The starting design was a minibinder of four helices, set against a cupin domain-containing protein from Bacteroidota.

Target: MTRFALLTATLAVGVGLPSFAQTIPTASPVAKTTPAPGVVFPKGDRAPAQNFTGEVYVYLLVKDDPAFNCVSGNVTFAPGARSNWHTHAAGQILMVTEGLGYYQEKGQPIRLLRKGDVVKALPGVEHWHGASPKQGMTHISLNVNTEKGIVTWGRPVTDQEYNSYK

Starting design: MSEEELDEFDEELVEEYRQLSPEEREEYRELVQKELEALRKSGALSRAQRLRLHRLKSVQLMKDTFGDDPEAWARHLASQRARRR

The two are predicted to dock like this:
Amino acid sequence: MTRFALLTATLAVGVGLPSFAQTIPTASPVAKTTPAPGVVFPKGDRAPAQNFTGEVYVYLLVKDDPAFNCVSGNVTFAPGARSNWHTHAAGQILMVTEGLGYYQEKGQPIRLLRKGDVVKALPGVEHWHGASPKQGMTHISLNVNTEKGIVTWGRPVTDQEYNSYK
Amino acid sequence: MSEEELDEFDEELVEEYRQLSPEEREEYRELVQKELEALRKSGALSRAQRLRLHRLKSVQLMKDTFGDDPEAWARHLASQRARRR
């Protein structure tokens, strides 16, 4: 390690791109100015399959700001999608803003989440969350005291576990 | 720290990570995790240690959220800046 010492190198600035246009129609243009009525936060970008099953999107609202030591994101799960099992050393708060979701702590039954619900996952408690099978879910996540760690990811939630809701 | 200063920090972080080879990114990941754990065990952190911890947490957050892909990180950060006006 001497490679970390290079972090002080001056940035070479983002200059004009070679203008060869991408023809991919799927990404939302950055140039949008006004969201649709009723939409509070952007859906964001697709999260990688490493930590999620199904289609999950994240828009970071607070990116571990040094003044506040928290991370917050707007997280959208397509029907059937969910996180892996995971823990947060300092806990996590979920505030459901749309749809119908599942939340489960290890050793407990799945709890149904509805718009307006607030979940407090206590420090170190292994849990997962996601959307119900037929309806997506969007929540705001809030991880506080991130100097203690943000997340420790575990294994995917199996279909058998996911389908255990009664 | 101002929003402009945080944006410059983010841009520097992305640019540094872009220049790493796949092997260097793996070494960087291991070192980041090791240093993050060591810093978490400290009872009190100096200003310089808090900034270093913030840098390490930022790498972990972006990798966990958007994958080991600095171009995806750059696109997301640009989208956030465009919406602040």

The binder's first two helices met the target's N-terminal Arg3, Phe4 and Leu7. Its third and fourth helices lay across the target's strand around Tyr59 and Leu60, reaching Lys63, Asp64 and the loop residue Asp45. All structures and binding effects described here came from computation, not experiment. Each candidate carried mutations in the binder and was compared with the template, the best design up to that point.

His76Gln left predicted binding about the same. Glutamine kept histidine's hydrogen bonds to the target's Asp45 and Leu60 backbone, and added one to the Val58 backbone as the pose shifted. That extra bond brought no clear benefit, and the template stayed.

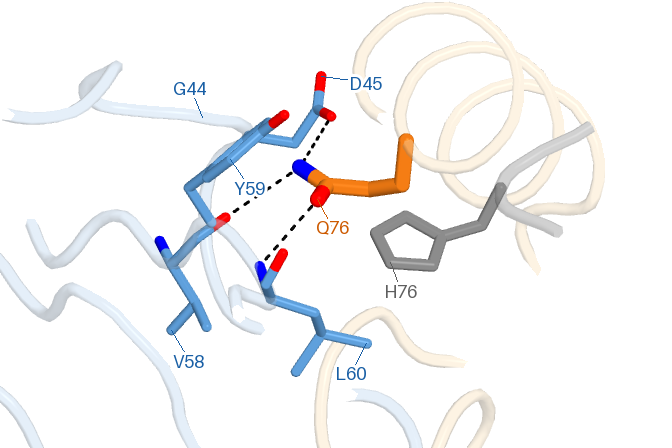
His76Gln beside target Asp45, Val58, Tyr59 and Leu60, with the old side chain gray, the new one orange and target residues blue. These views use one predicted model apiece and draw its polar contacts as dashes; some don't hold up in repeat predictions, and the text doesn't count them.

Leu53Thr/Leu56Ala/Ser79Ala was a poorer predicted binder. Leu53 had rested against the target's Glu147, Ser79 had grazed its Val30 and Tyr59, and Leu56 had no lasting contact. The model could not place this candidate reliably, so the loss could not be traced to any one mutation.

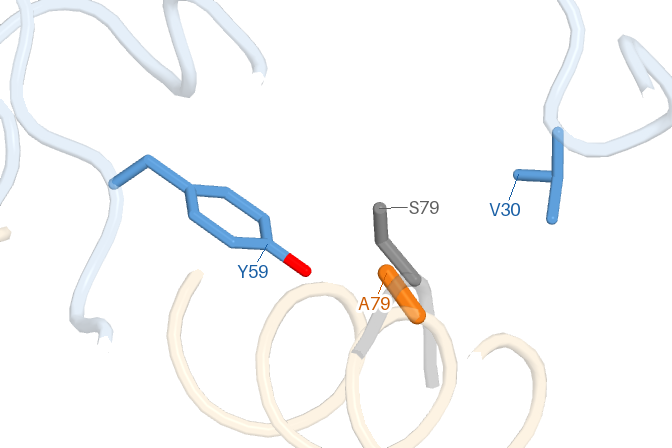
Ser79Ala near target Val30 and Tyr59, with the candidate laid onto the template's pose.

Tyr28Leu scored level with the template and was not kept. Tyrosine had leaned on the target's Phe4, while leucine touched both Phe4 and Leu7. This hydrophobic patch apparently accepted an aliphatic side chain as readily as a ring.

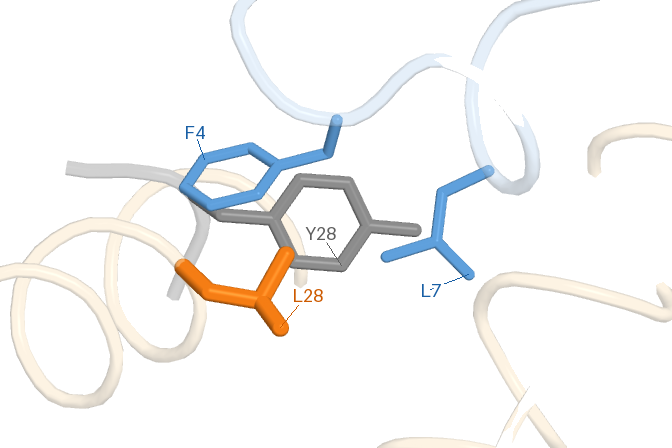
Tyr28Leu with target Phe4 and Leu7.

Arg55Lys also made little difference to expected affinity. Arginine had lain against the target's Leu7, whereas lysine, in a shifted pose, only brushed its Leu6 and Leu11. The original contact seemed to matter little, and the template was unchanged.

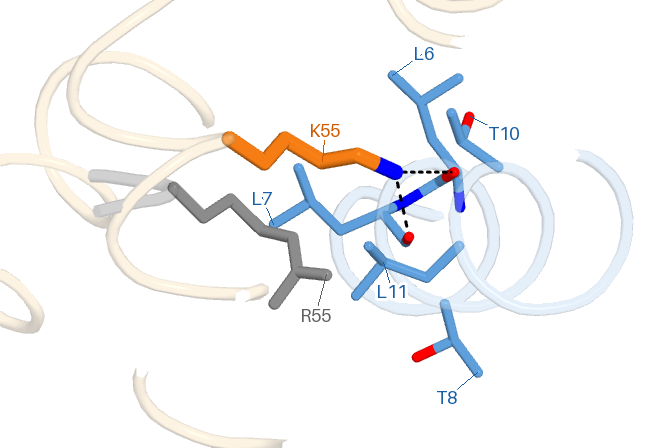
Arg55Lys near target Leu6, Leu7 and Leu11.

Ser58Arg was predicted to improve binding. Serine had made no consistent contact. With the pose adjusted, arginine lay along the target's Lys63, hydrogen-bonded to its backbone and formed a salt bridge with its Asp65. These gains presumably outweighed having two positive charges close together, and this candidate became the template.

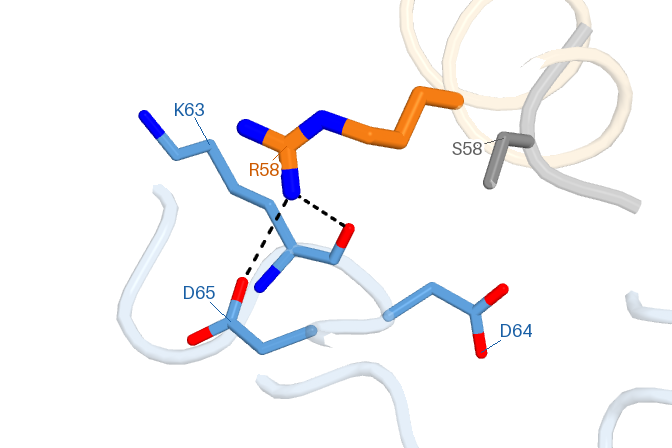
Ser58Arg with target Lys63, Asp64 and Asp65.

Phe9Asp/Arg58Gln/Gln80Tyr scored below the new template. Gln58 kept the backbone bond to the target's Lys63 but lost the salt bridge to Asp65. Tyr80 touched the target's Leu60, Leu61 and Lys63, giving up glutamine's hydrogen bonds to Lys63 and the Leu60 backbone. Position 9 made no steady contact either way. The lost polar pairings were a plausible cause, though their shares could not be separated.

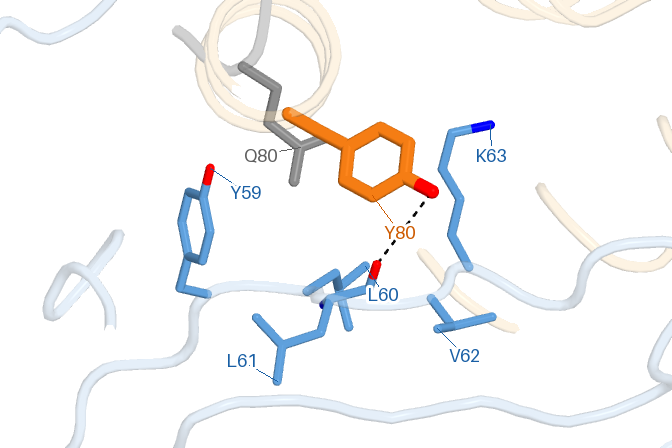
Gln80Tyr beside the target stretch from Tyr59 to Lys63.

Lys57Arg was expected to enhance affinity. Both residues formed a salt bridge with the target's Asp64. Arginine gave up a hydrogen bond to the target's Thr146 but extended its contacts to Glu147 and Ile150 as the pose moved. Its broad, flat guanidinium group probably covered this partly acidic surface better, and Arg57 was carried forward.

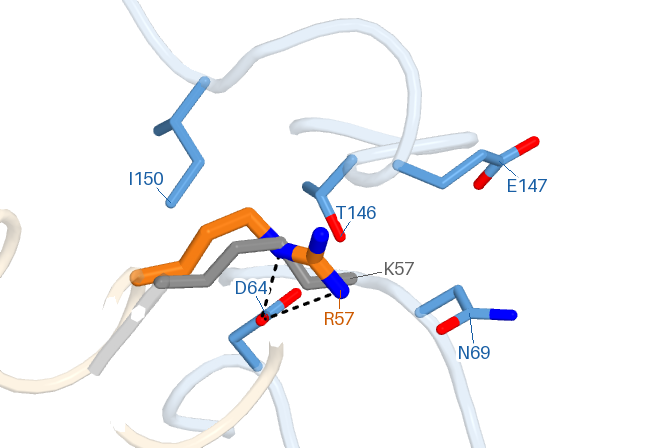
Lys57Arg among target Asp64, Thr146, Glu147 and Ile150.

His54Phe/Trp73Tyr/His76Gln was less likely to bind, by the model. His54 had hydrogen-bonded to the target's Asp64 and Asn69, which a phenyl ring cannot do, and Phe54 touched only Pro66. Tyr73 gained a contact with the target's Lys63, and Gln76 bonded as it had before. Since Gln76 alone had been neutral on an earlier template, suspicion fell on the other two mutations.

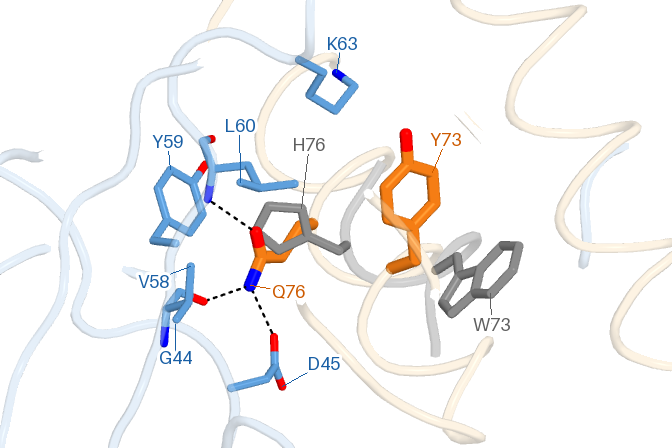
His76Gln and Trp73Tyr with target Asp45, Val58, Tyr59, Leu60 and Lys63.

Leu6Glu/Arg57Lys/Arg58Glu was predicted to impair binding severely. Glu6 traded a contact with the target's Asp65 for a salt bridge to its Lys63, but both helpful arginines were gone. Lys57 no longer reached the target's Glu147 or Ile150, and Glu58 scarcely met Lys63. An acid at 58 probably also sat badly near the target's Asp64 and Asp65.

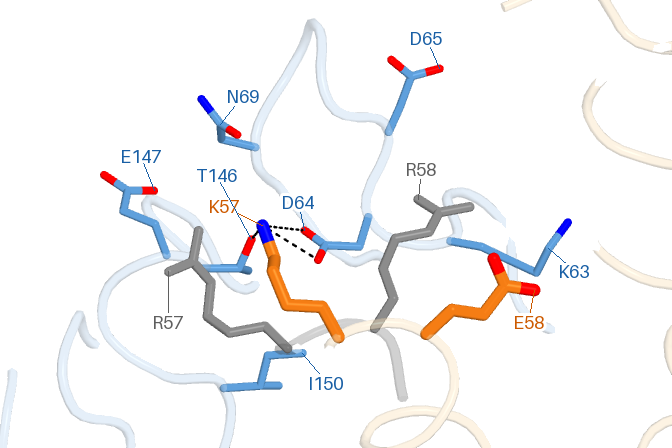
Arg57Lys and Arg58Glu with target Lys63, Asp64, Asp65, Glu147 and Ile150.

Trp73Tyr on its own scored far below the template. Tryptophan had shown no stable target contact and tyrosine touched the target's Lys63, so the local contacts did not explain the drop. However, the pose shifted, and Arg58 lost its salt bridge while the binder's Asp64 lost its backbone bond to the target's Asn51. The larger ring may have helped hold the helices in position.

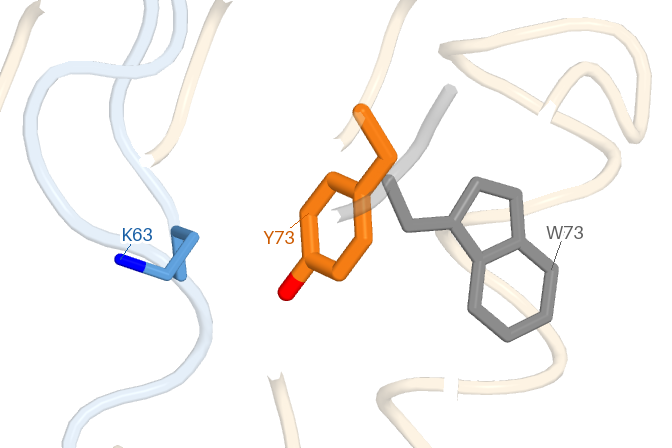
Trp73Tyr beside target Lys63.

Gln60Ile/His76Arg/Arg83Trp was a much poorer predicted binder. Gln60 had made no regular contact, but His76 had bonded to the target's Asp45 and Leu60, and Arg83 had met its Lys32 and Pro42. Bulkier residues might have crowded these sites, though the model found no trustworthy pose in which to check.

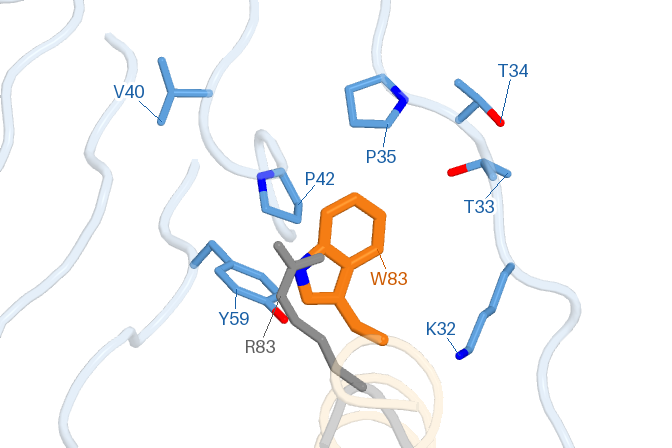
Arg83Trp near target Lys32, Thr33, Pro42 and Tyr59.

Ala44Pro/His76Gln/Gln80His scored above the template and replaced it. Gln76 again added its bond to the target's Val58 backbone. His80 kept the bond to the target's Leu60 backbone and lay against Tyr59 and Lys63, though it no longer hydrogen-bonded to Lys63. Pro44, like the alanine before it, stayed clear of the target, but could have stiffened a binder loop. The pose shifted, and the gain belonged to the combination.

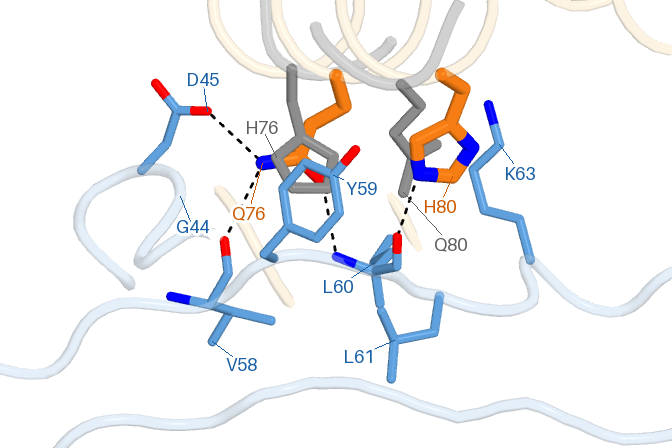
His76Gln and Gln80His with target Asp45, Val58, Tyr59, Leu60 and Lys63.

Val14Ile/Leu77His/Ser79Asp was more likely to bind, by the model, and became the template. Position 14 remained off the interface, and position 77 still only skimmed the target's Lys63. Asp79 kept serine's hydrogen bond to the target's Tyr59 and added bonds to both the side chain and backbone of Thr33, while the binder's Arg83 also bonded to that backbone. This network was the likeliest source of the gain, although Ser79Asp was not tested alone.

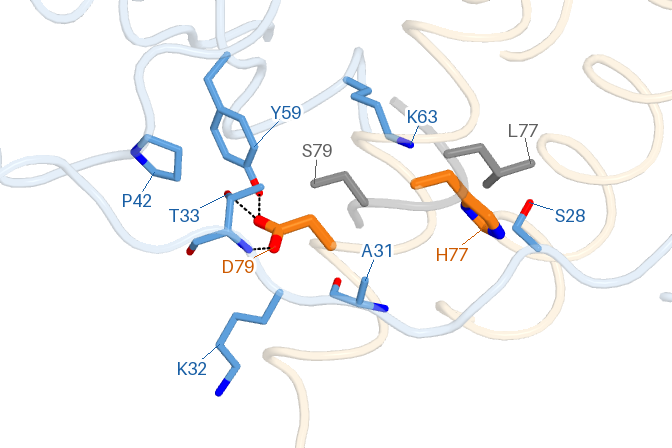
Ser79Asp and Leu77His with target Thr33, Tyr59 and Lys63.

Met1Tyr was expected to reduce affinity. Both side chains rested on the target's Pro66, so the local contact offered little explanation. Farther away, Arg57 lost a hydrogen bond to the target's Glu147 backbone.

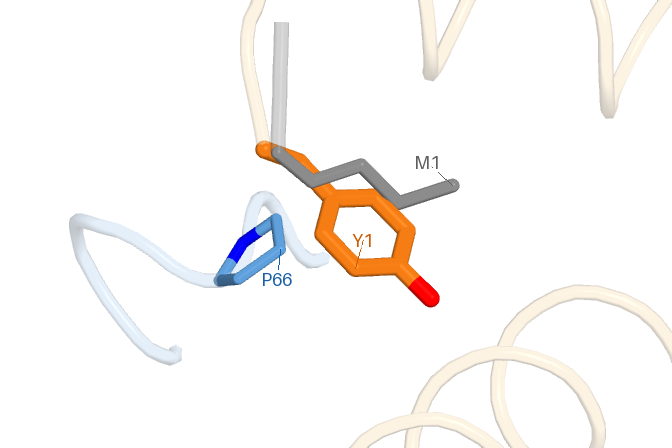
Met1Tyr beside target Pro66.

Asp79Glu was predicted to impair binding sharply. Glutamate still touched the target's Tyr59, but all of aspartate's hydrogen bonds to Thr33 and Tyr59 disappeared, as did the binder's distant salt bridges from Glu27 and Arg50. The charge was unchanged, so one extra methylene had probably carried the carboxylate out of register with its partners.

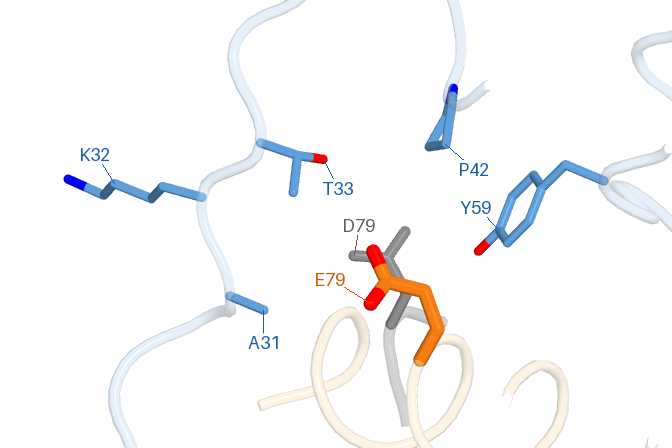
Asp79Glu with target Thr33 and Tyr59.

Asp64Ser/Phe66Met/Arg75Gln fell far below the template in the predictions. The binder's Ser64 preserved the backbone bond to the target's Asn51. Met66, however, only loosely approached the target's Asp45 and Leu60, where phenylalanine had sat firmly, and Gln75 lost arginine's salt bridge to Asp45. Weakening two neighboring contacts at once could account for the result.

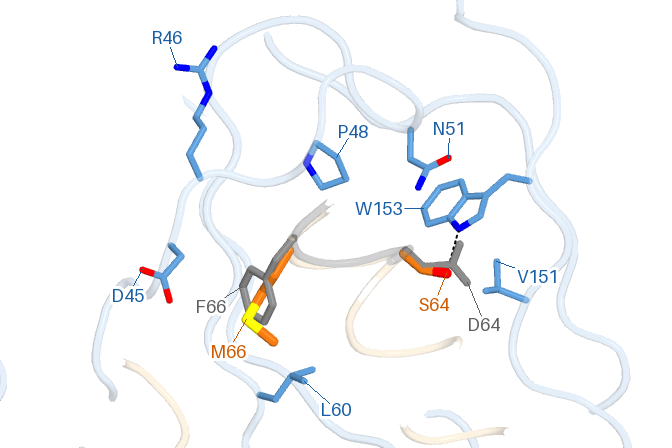
Asp64Ser and Phe66Met with target Asp45, Asn51 and Leu60.

Met1Pro was a far poorer predicted binder. Proline still touched the target's Pro66, yet the binder's Trp73 lost contact with the target's Leu60 and Lys63, and His54 lost a contact with its Glu147. How a terminal mutation caused so large an effect was unclear.

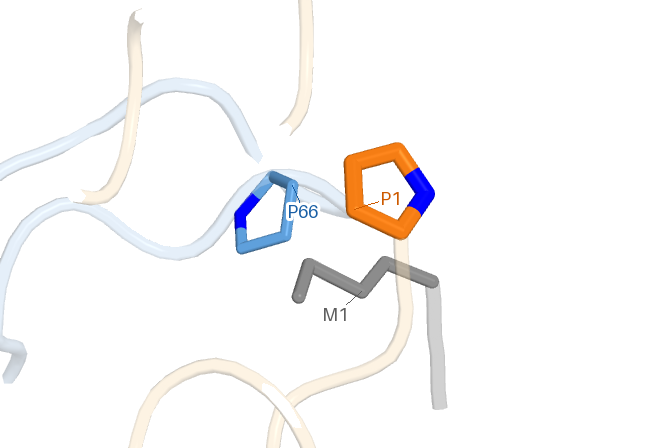
Met1Pro beside target Pro66.

The best design overall was therefore the template carrying Val14Ile/Ala44Pro/Lys57Arg/Ser58Arg/His76Gln/Leu77His/Ser79Asp/Gln80His. It scored far above the starting design, and its interface was modelled with confidence.

Final design: MSEEELDEFDEELIEEYRQLSPEEREEYRELVQKELEALRKSGPLSRAQRLRLHRLRRVQLMKDTFGDDPEAWARQHADHRARRR

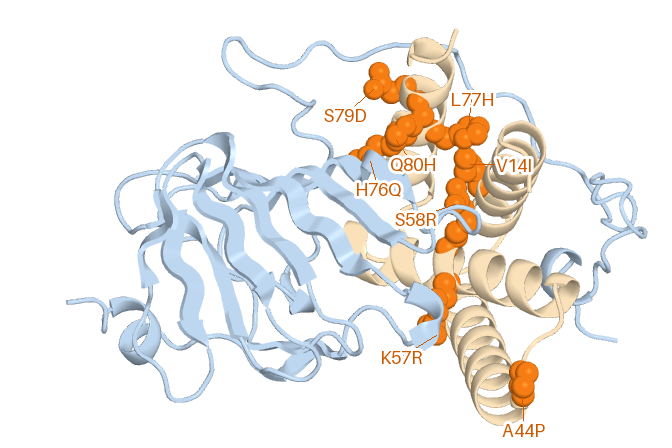
The whole final complex, with the target pale blue, the binder pale orange and side chains that differ from the start shown as orange spheres.

Taken together, the predictions favored a binder whose third and fourth helices carried the central interface. On the third, they favored arginine at 57, reaching the target's Thr146, Glu147 and Ile150, and at 58, along the target's Lys63 backbone, although neither arginine's early salt bridge persisted in the final model. Beside them, His54 supplied hydrogen bonds to acidic target residues, while Leu61 and Phe66 gave hydrophobic cover to the target's Leu60.

On the fourth helix, the predictions favored tryptophan at 73 and polar residues of the proper reach: glutamine or histidine at 76 and 80 to bond with the target's strand backbone, and a short aspartate at 79 for its Thr33 and Tyr59. Arg75 paired with the target's Asp45. Elsewhere, methionine was preferred at 1, while position 28 tolerated tyrosine or leucine and position 55 either arginine or lysine.

The clearest things to avoid, by the model, were glutamate at 79, tyrosine at 73, and proline or tyrosine at 1. An acid at 58, a nonpolar ring at 54, bulkier residues at 76 and 83, and the loss of Phe66 and Arg75 also looked unfavorable, but were seen only alongside other mutations.